The target is a pentapeptide repeat-containing protein from Actinomycetes.

Target sequence: MIDLPGATRKSFAGLDLRHATLDRRFFKLCDFRGADLRGASLRGVSFGGCDLREADLRDTDLSYATFGPVRTHDPSFGRTDVTGALWQGAVLRGVTAEDVVGWPHEAAM

Starting antibody Fv, with VH and VL each numbered sequentially: VH: QVQLQESGPGLVKPSETLSLTCAVSGYSISRRVPWGWIRQPPGKGLEWIGSILSGGSTDYNPSLKSRVTISVDTSKNQFSLKLSSVTAADTAVYYCAGFLRGKTAFENWGQGTLVTVSS VL: QSVLTQPPSVSAAPGQKVTISCSGSSSNVDFDWVSWYQQLPGTAPKLLIYDANKRPSGIPDRFSGSKSGTSATLGITGLQTGDEADYYCGTRGFKGVTVFGGGTKLEIK

A model of the two together, with the target as the first chain:
Amino acid sequence: MIDLPGATRKSFAGLDLRHATLDRRFFKLCDFRGADLRGASLRGVSFGGCDLREADLRDTDLSYATFGPVRTHDPSFGRTDVTGALWQGAVLRGVTAEDVVGWPHEAAM
Amino acid sequence: QVQLQESGPGLVKPSETLSLTCAVSGYSISRRVPWGWIRQPPGKGLEWIGSILSGGSTDYNPSLKSRVTISVDTSKNQFSLKLSSVTAADTAVYYCAGFLRGKTAFENWGQGTLVTVSS
Amino acid sequence: QSVLTQPPSVSAAPGQKVTISCSGSSSNVDFDWVSWYQQLPGTAPKLLIYDANKRPSGIPDRFSGSKSGTSATLGITGLQTGDEADYYCGTRGFKGVTVFGGGTKLEIK
């Protein structure tokens, strides 16, 4: 039901985004803390410097998604952070993860 | 109906630690939304102190970060504030609040509790 | 550190309208997520507007919000004596920092 355009520096923290279709969207420096993304389609999505701490990514399709840094004015920020995110059932085929805080061990394989 | 209620000592001596608890009813704190502390010195504006998610991830106001700890106890449906090394400048009404029902703003607030820092 | 600027006070007669501005120049301020709060004397803040222009259930449509560039505006029409209060803007900042304006006292004369 939910269809978000790409965004820069937007906050989606704590929102109910279950079953959203976000395929191929670009999110730069966005705040997804605690967002409920269960069952969302995230094929080819780009998370650049996004805060995904404690996001619920269970049962998502993240095929070919990109998680990576962006350059910011403050060099201590600009890394995507997935610390505490939930990943059970996520499809990770072809995912690219670069310099990501909290990347889970299983997804690295 | 969702209710938030602050509790804790109303008087704290300088240099000691201010400690408050927010009890949440009508809504599970395990919902992954930001739970926040905001304060208001008498006659002045609102100042965000920090927020926490139920898994323990925190964000703090940079001006207070070195003195602030926010924690969550999901088994008690509560979250807490500790502010160390207080001075008279920390005298304020302290509110807890939460992002509820998918809002992007603090929708539900406690009634507030005055904490006075005085010797 | 980001600062949201509001006028210290505004006044108008009953039945009239007012606007209250909220402006900032920091890249850490997101006016798409601006919220407005009413604080009646001796009470906790109450959410009037979220996402720049949306009203929670129970807020009458004489309260409205808008944004333009680096500013946001709260509009109140049909002023009543019970509208005398302090009004705050707030927004989500970059990386989860929340910022409030300094507040505006509305006087009904």

All structures and affinity changes here are computed by a model that judges predicted interfaces; none is measured.

The first variant combines VH p.Arg32Tyr with VL p.Asp30Trp and p.Lys95Val, and is expected to reduce affinity greatly relative to its parent, the starting design. In the parent, VH Arg32 rests against target Gly34, VL Lys95 lies on target Phe77, and VL Asp30 grazes target Arg9, Lys10 and Ser11. The variant cannot be placed reliably, so its contacts are unknown.

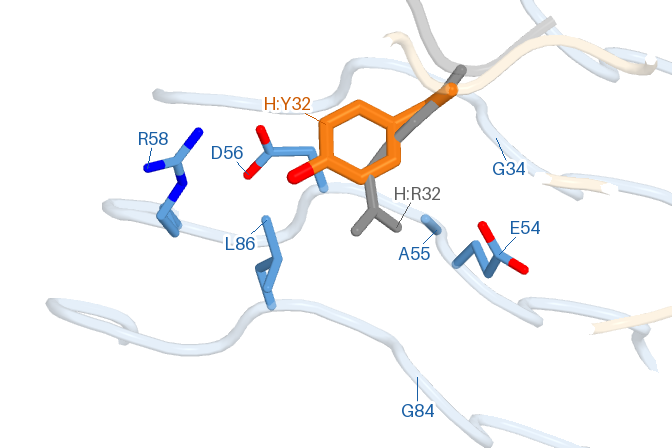
VH p.Arg32Tyr near target Gly34 and Asp56, with the old side chain gray, the new one orange and target residues blue. Each close-up shows one of several predicted models, with close polar atoms joined by dashes; a bond that most other predictions lack is treated as absent in the text.

A large loss of affinity is predicted for VH p.Gly56Lys with VL p.Ser27Glu and p.Trp33His. The backbone of VH Gly56, in CDR-H2, hydrogen-bonds to target Glu54, while VL Trp33, in CDR-L1, covers target Lys10 and Ser11. VL Ser27 has no stable contact. No dependable pose emerges, but losing glycine's flexibility or tryptophan's broad ring could be costly.

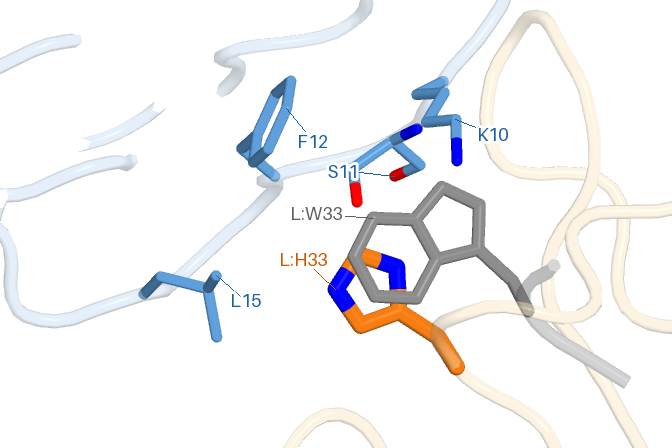
VL p.Trp33His beside target Lys10, Ser11 and Phe12.

Pairing VH p.Arg32Lys with VL p.Asp32Trp is expected to reduce affinity sharply. Lysine preserves the CDR-H1 charge beside target Gly34, whereas tryptophan cannot reproduce the salt bridge from VL Asp32 to target Lys10. That loss is a plausible cause, although the new arrangement is uncertain.

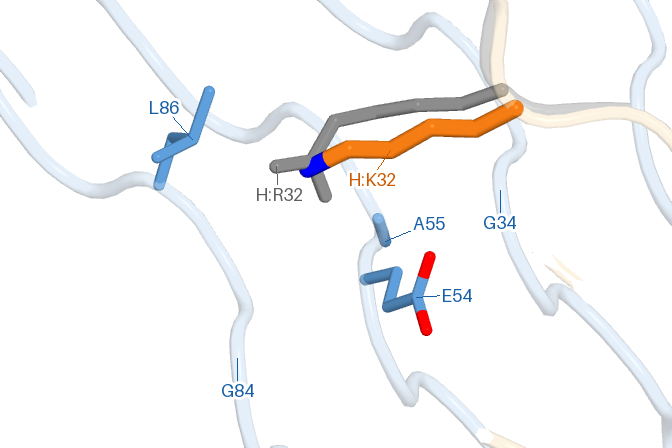
VH p.Arg32Lys near target Gly34 and Glu54.

With VH p.Leu53Glu and VL p.Gly96Thr, predicted affinity falls steeply. VH Leu53 lies against target Arg33 and Glu54, and VL Gly96 skims target Asp31 and Arg33. A glutamate might be repelled by target Glu54, and threonine might crowd CDR-L3, but there is no trustworthy structure in which to check either idea.

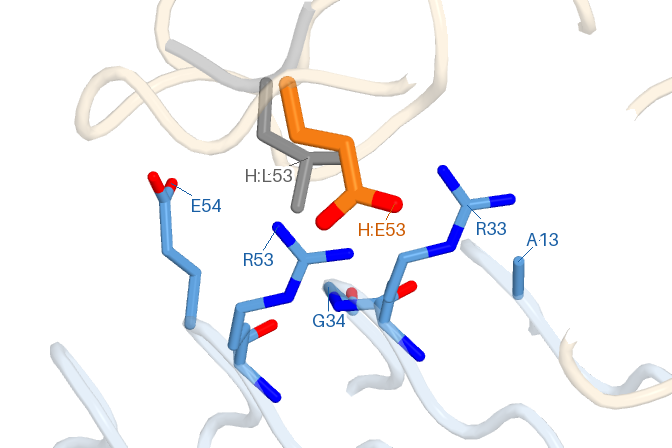
VH p.Leu53Glu, overlaid on the parent's pose, with target Arg33, Arg53 and Glu54.

VH p.Arg32Tyr and p.Thr58Gln together are expected to reduce affinity. The parent's VH Arg32 touches target Gly34, and VH Thr58 hydrogen-bonds to target Arg53 through its backbone, which glutamine could in principle also do. With the variant's position unresolved, the contacts do not explain the decline.

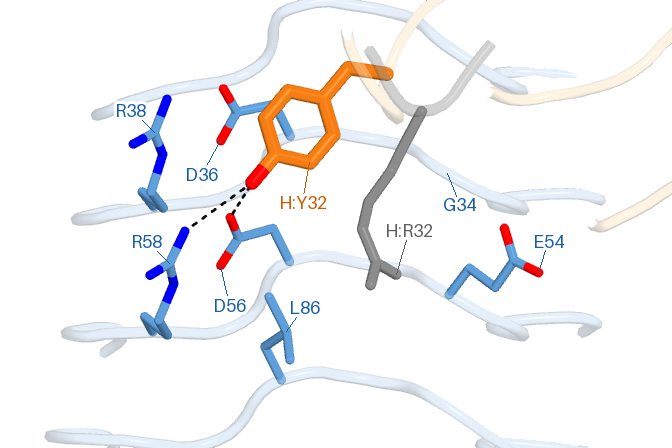
VH p.Arg32Tyr with target Gly34, Asp36 and Arg38.

VH p.Pro34Ala and p.Gly55Arg together are expected to enhance affinity, and this variant becomes the parent. VH Gly55 offered only a backbone hydrogen bond to target Glu54. Arginine keeps it, adds hydrogen bonds to the backbones of target Glu54 and Gly84, and lies against target Glu54 and Leu86. Its long side chain, tipped with hydrogen-bond donors, is well suited to reaching exposed carbonyls.

VH Ala34 gives up proline's faint contact with target Arg33. Meanwhile, VH Arg32 gains a salt bridge to target Asp36, though it also approaches the positive target Arg38. The new arginine's contacts are the likelier source of the gain, but neither mutation is tested alone.

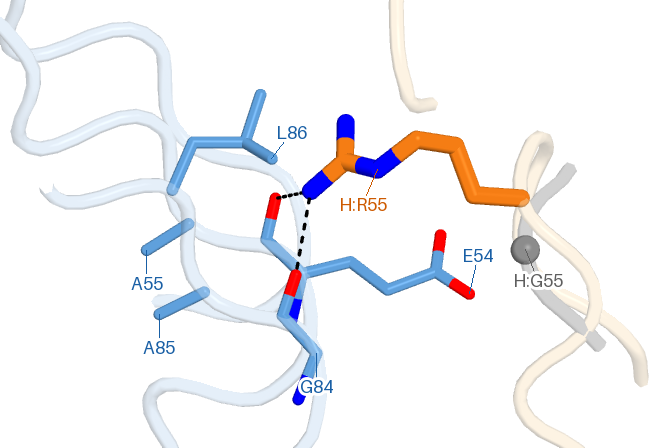
VH p.Gly55Arg with target Glu54, Gly84 and Leu86.

On this parent, VH p.Asp59Asn with p.Lys103Gln is predicted to reduce affinity. VH Asp59 forms salt bridges with target Arg33 and Arg53, while the similarly sized but neutral asparagine only brushes the latter. In CDR-H3, VH Gln103 loses lysine's marginal contact with target Ala13. A new hydrogen bond from VL Lys95 to the backbone of target Arg79 apparently fails to compensate, suggesting that the negative charge matters.

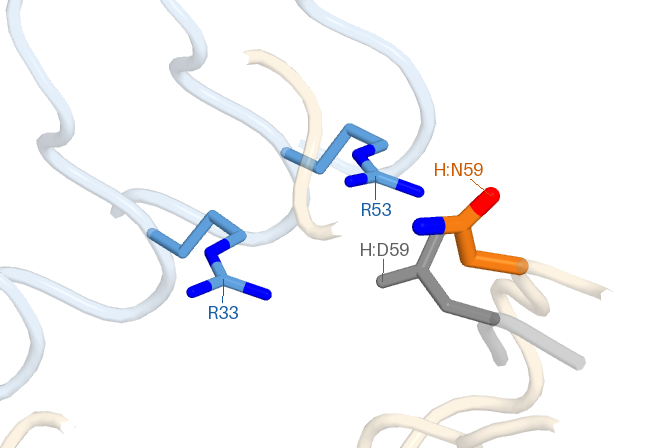
VH p.Asp59Asn with target Arg33 and Arg53.

Combining VH p.Arg55Ala and p.Gly102Gln is expected to reduce affinity substantially. Alanine is too short to reach target Gly84 and Leu86 as arginine does, and glutamine adds bulk where VH Gly102 just meets target Ala13 and Leu15. Either could contribute, as the model settles on no clear pose.

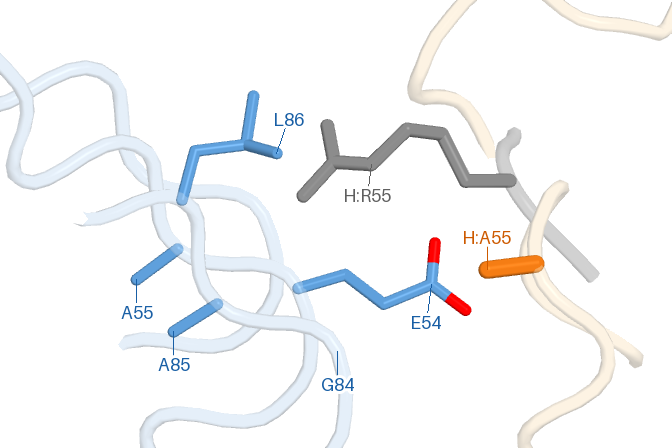
VH p.Arg55Ala near target Glu54, Gly84 and Leu86.

The variant carrying VH p.Leu53Asn, p.Ser57Arg and p.Gly102His has much lower predicted affinity. VH Leu53 and Ser57 both sit against target Glu54, with serine also hydrogen-bonding to it, while VH Gly102 lies near target Ala13. Arginine may seem a natural partner for glutamate, yet it may not fit where serine does. Three simultaneous mutations and an uncertain structure leave this a conjecture.

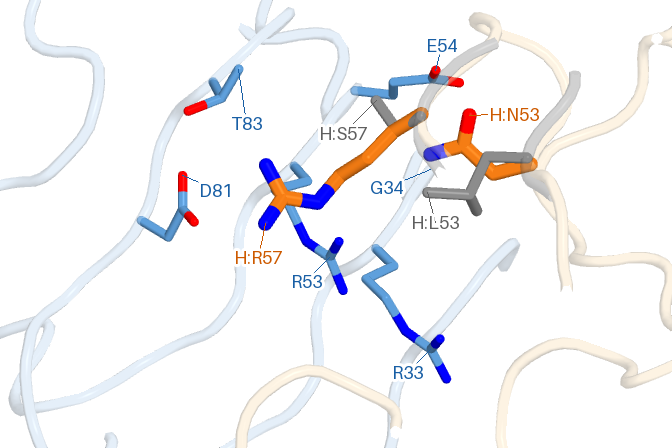
VH p.Ser57Arg and p.Leu53Asn, overlaid on the parent's pose, with target Arg33, Arg53 and Glu54.

Introducing VH p.Gly56Asp and p.Arg101Lys with VL p.Lys95Trp is expected to reduce affinity greatly. VH Arg101 only grazes target Gly14, and VL Lys95 now makes light contact with target Ser76 and Phe77. VH Gly56, however, bonds to target Glu54, which could repel an aspartate. The pose is unreliable, but both acidic and basic replacements of this glycine accompany large losses, perhaps reflecting a need for its small size.

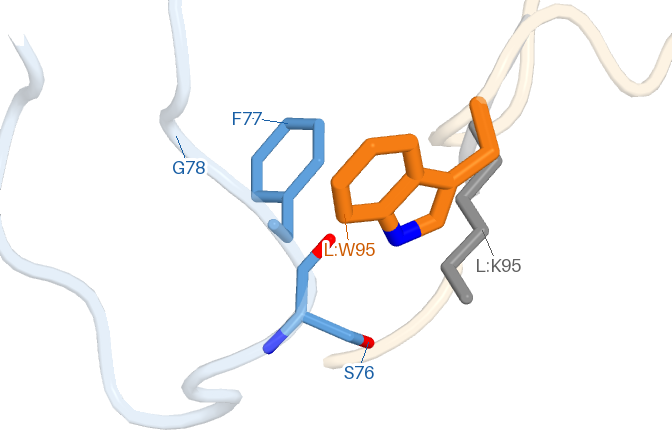
VL p.Lys95Trp, overlaid on the parent's pose, beside target Ser76 and Phe77.

Introducing VH p.Ser57Thr with VL p.Phe31Trp is expected to enhance affinity, and both are carried forward. Threonine retains serine's hydroxyl and its hydrogen bonds and packing with target Glu54, while adding a methyl group. VL residue 31 makes no lasting target contact before or after.

The antibody does shift, however. VH Leu53 now reaches target Arg53, VL Trp33 meets target Asp31, and VL Asp30 forms a salt bridge with target Arg9. The bridges from VH Arg32 to target Asp36 and from VH Asp59 to target Arg33 disappear. The benefit may come from this repositioning, which cannot be assigned to either mutation.

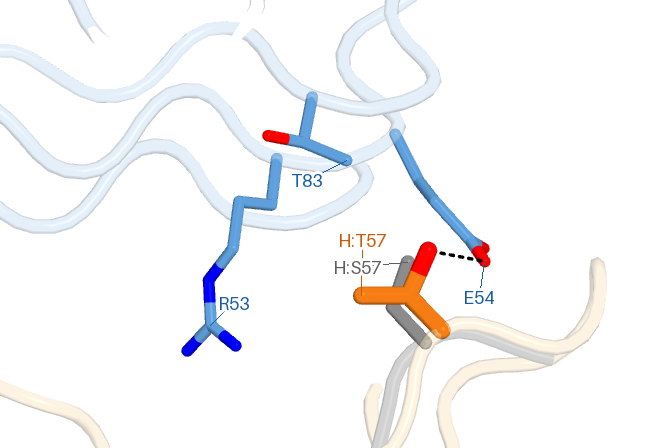
VH p.Ser57Thr with target Arg53, Glu54 and Thr83.

VH p.Arg55Tyr plus VL p.Arg92His sharply reduces predicted affinity. The pose moves, and tyrosine keeps the backbone hydrogen bond and packing with target Glu54, but loses arginine's bonds to the target backbone and its contact with target Leu86. In the parent, VL Arg92 bridges to target Asp31 and Asp51 while sitting near the like-charged target Arg33 and Arg53. Histidine makes no persistent contact there, so both chains give up interactions.

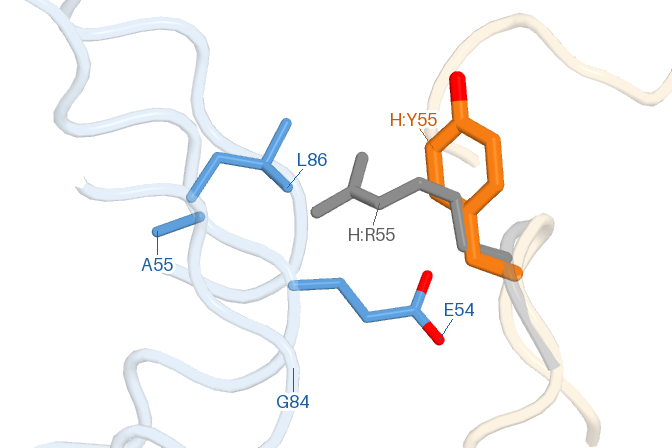
VH p.Arg55Tyr beside target Glu54, Gly84 and Leu86.

For VH p.Arg55Asn with VL p.Trp33Leu, the expected reduction in affinity is large. Asparagine is polar but lacks arginine's reach toward target Gly84 and Leu86. Leucine offers less surface than VL Trp33, which spans target Arg9, Lys10, Ser11 and Asp31. Both replacements may be too small, though no convincing complex is available to show it.

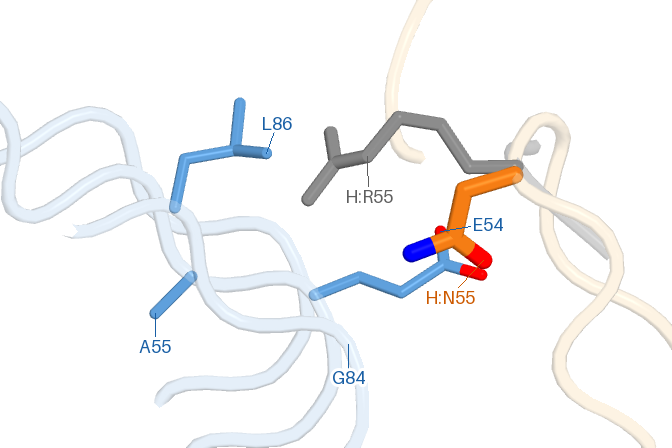
VH p.Arg55Asn, overlaid on the parent's pose, with target Glu54, Gly84 and Leu86.

Together, VH p.Asp59Ile and VL p.Phe94Leu are expected to reduce affinity. Isoleucine touches target Arg53 but cannot form aspartate's salt bridge, and leucine maintains phenylalanine's contact with target Phe77 without an aromatic ring. VL Lys95 gains hydrogen bonds to the backbones of target Cys50 and Arg79. As with asparagine earlier, the result is consistent with a preference for negative charge at VH position 59.

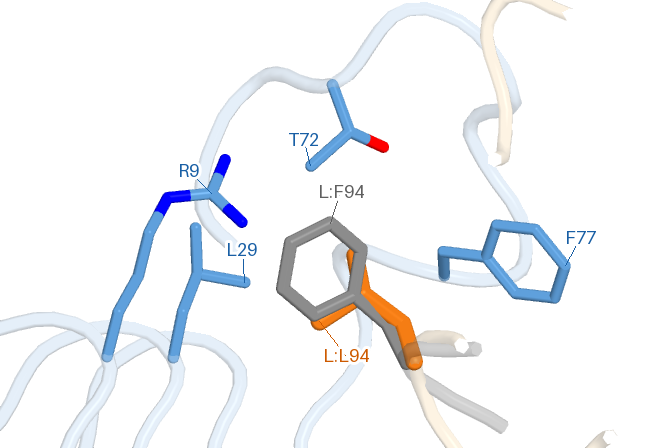
VL p.Phe94Leu near target Leu29 and Phe77.

Modelled affinity drops with VH p.Gly102Ser and VL p.Trp33His. Serine trades glycine's backbone-to-backbone hydrogen bond with target Ala13 for contact with target Leu15. Histidine still covers target Lys10 and Ser11 but, unlike tryptophan, misses target Arg9 and Asp31. Salt bridges from VL Asp30 to target Arg9 and from VL Arg92 to target Asp51 also vanish, although VL Arg92 escapes the nearby charge of target Arg53. Either mutation could account for the loss.

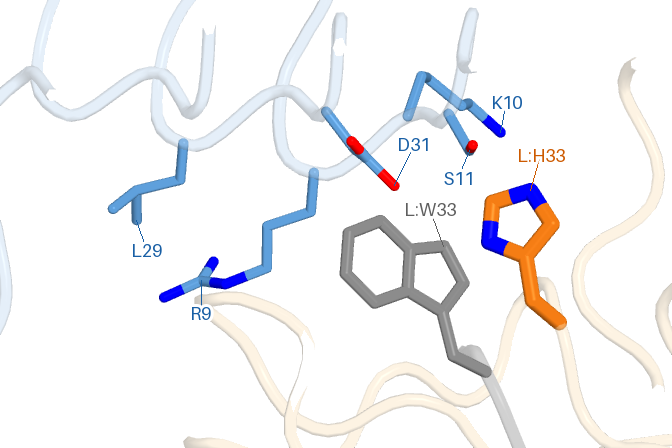
VL p.Trp33His with target Arg9, Lys10, Ser11 and Asp31.

The combination of VL p.Ser26Arg, p.Asp30Trp and p.Arg92Gly is expected to enhance affinity, and all three are kept. VL Trp30 exchanges a salt bridge with target Arg9 for packing across target Arg9, Leu29 and Phe77, a patch whose nonpolar surfaces suit a large ring. VL residue 26 has no consistent contact in either form.

VL Gly92 surrenders the bridges to target Asp31 and Asp51, but also removes a positive charge from beside target Arg33 and Arg53. VL Phe94 gains contact with target Cys30 and Asp31, and the VH Gly102 backbone bonds to target Ser11. Broader packing and less repulsion may outweigh the lost bridges, although the individual contributions are unknown.

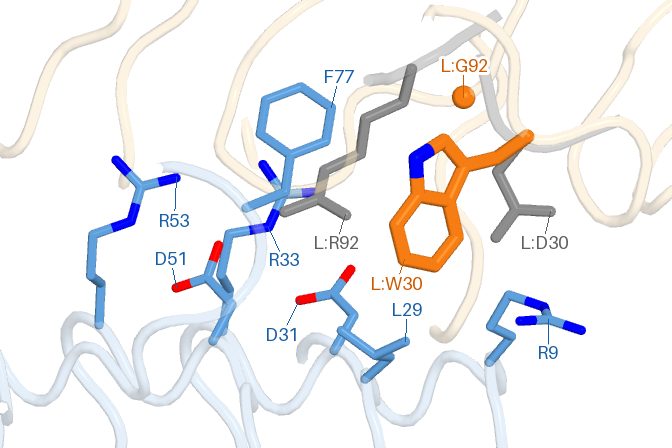
VL p.Arg92Gly and p.Asp30Trp with target Arg9, Leu29, Asp31, Arg33, Asp51, Arg53 and Phe77.

This variant is the best design overall, with predicted affinity far above that of the start. It carries VH p.Pro34Ala, p.Gly55Arg and p.Ser57Thr, and VL p.Ser26Arg, p.Asp30Trp, p.Phe31Trp and p.Arg92Gly.

Final sequence: VH: QVQLQESGPGLVKPSETLSLTCAVSGYSISRRVAWGWIRQPPGKGLEWIGSILSRGTTDYNPSLKSRVTISVDTSKNQFSLKLSSVTAADTAVYYCAGFLRGKTAFENWGQGTLVTVSS VL: QSVLTQPPSVSAAPGQKVTISCSGSRSNVWWDWVSWYQQLPGTAPKLLIYDANKRPSGIPDRFSGSKSGTSATLGITGLQTGDEADYYCGTGGFKGVTVFGGGTKLEIK

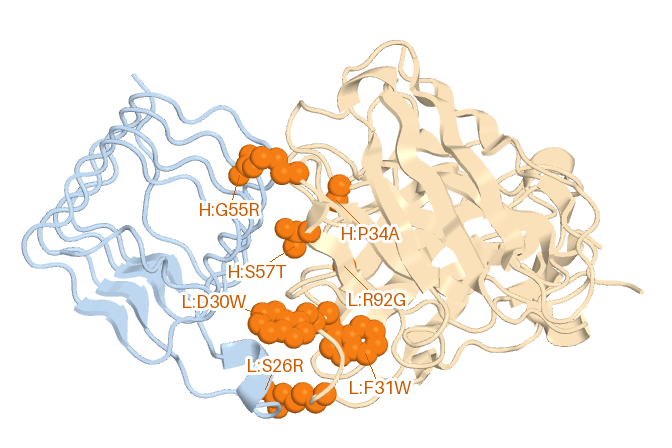
The whole final complex, with the target pale blue, the antibody pale orange and side chains that differ from the start as orange spheres.

The predictions favor a CDR-H2 that surrounds target Glu54: nonpolar VH Leu53, a long VH Arg55 reaching target Gly84 and Leu86, compact VH Gly56, and a small hydroxyl side chain such as VH Thr57. Alongside them, acidic VH Asp59 pairs with target Arg53, and in CDR-H3, VH Gly102 offers its backbone to target Ser11 and Ala13. On the other chain, large aromatics are favored, with VL Trp30, Trp33 and Phe94 covering the target surface around Arg9, Lys10, Leu29, Asp31 and Phe77.

Because mutations always come in groups, the cautions are inferences: avoid shortening VH Arg55, neutralizing VH Asp59, making VH Leu53 polar, enlarging VH Gly56 or Gly102, or shrinking VL Trp33. Where the target mixes acidic and basic residues, as it does opposite VL position 92, the predictions suggest that salt bridges can be given up when packing improves nearby.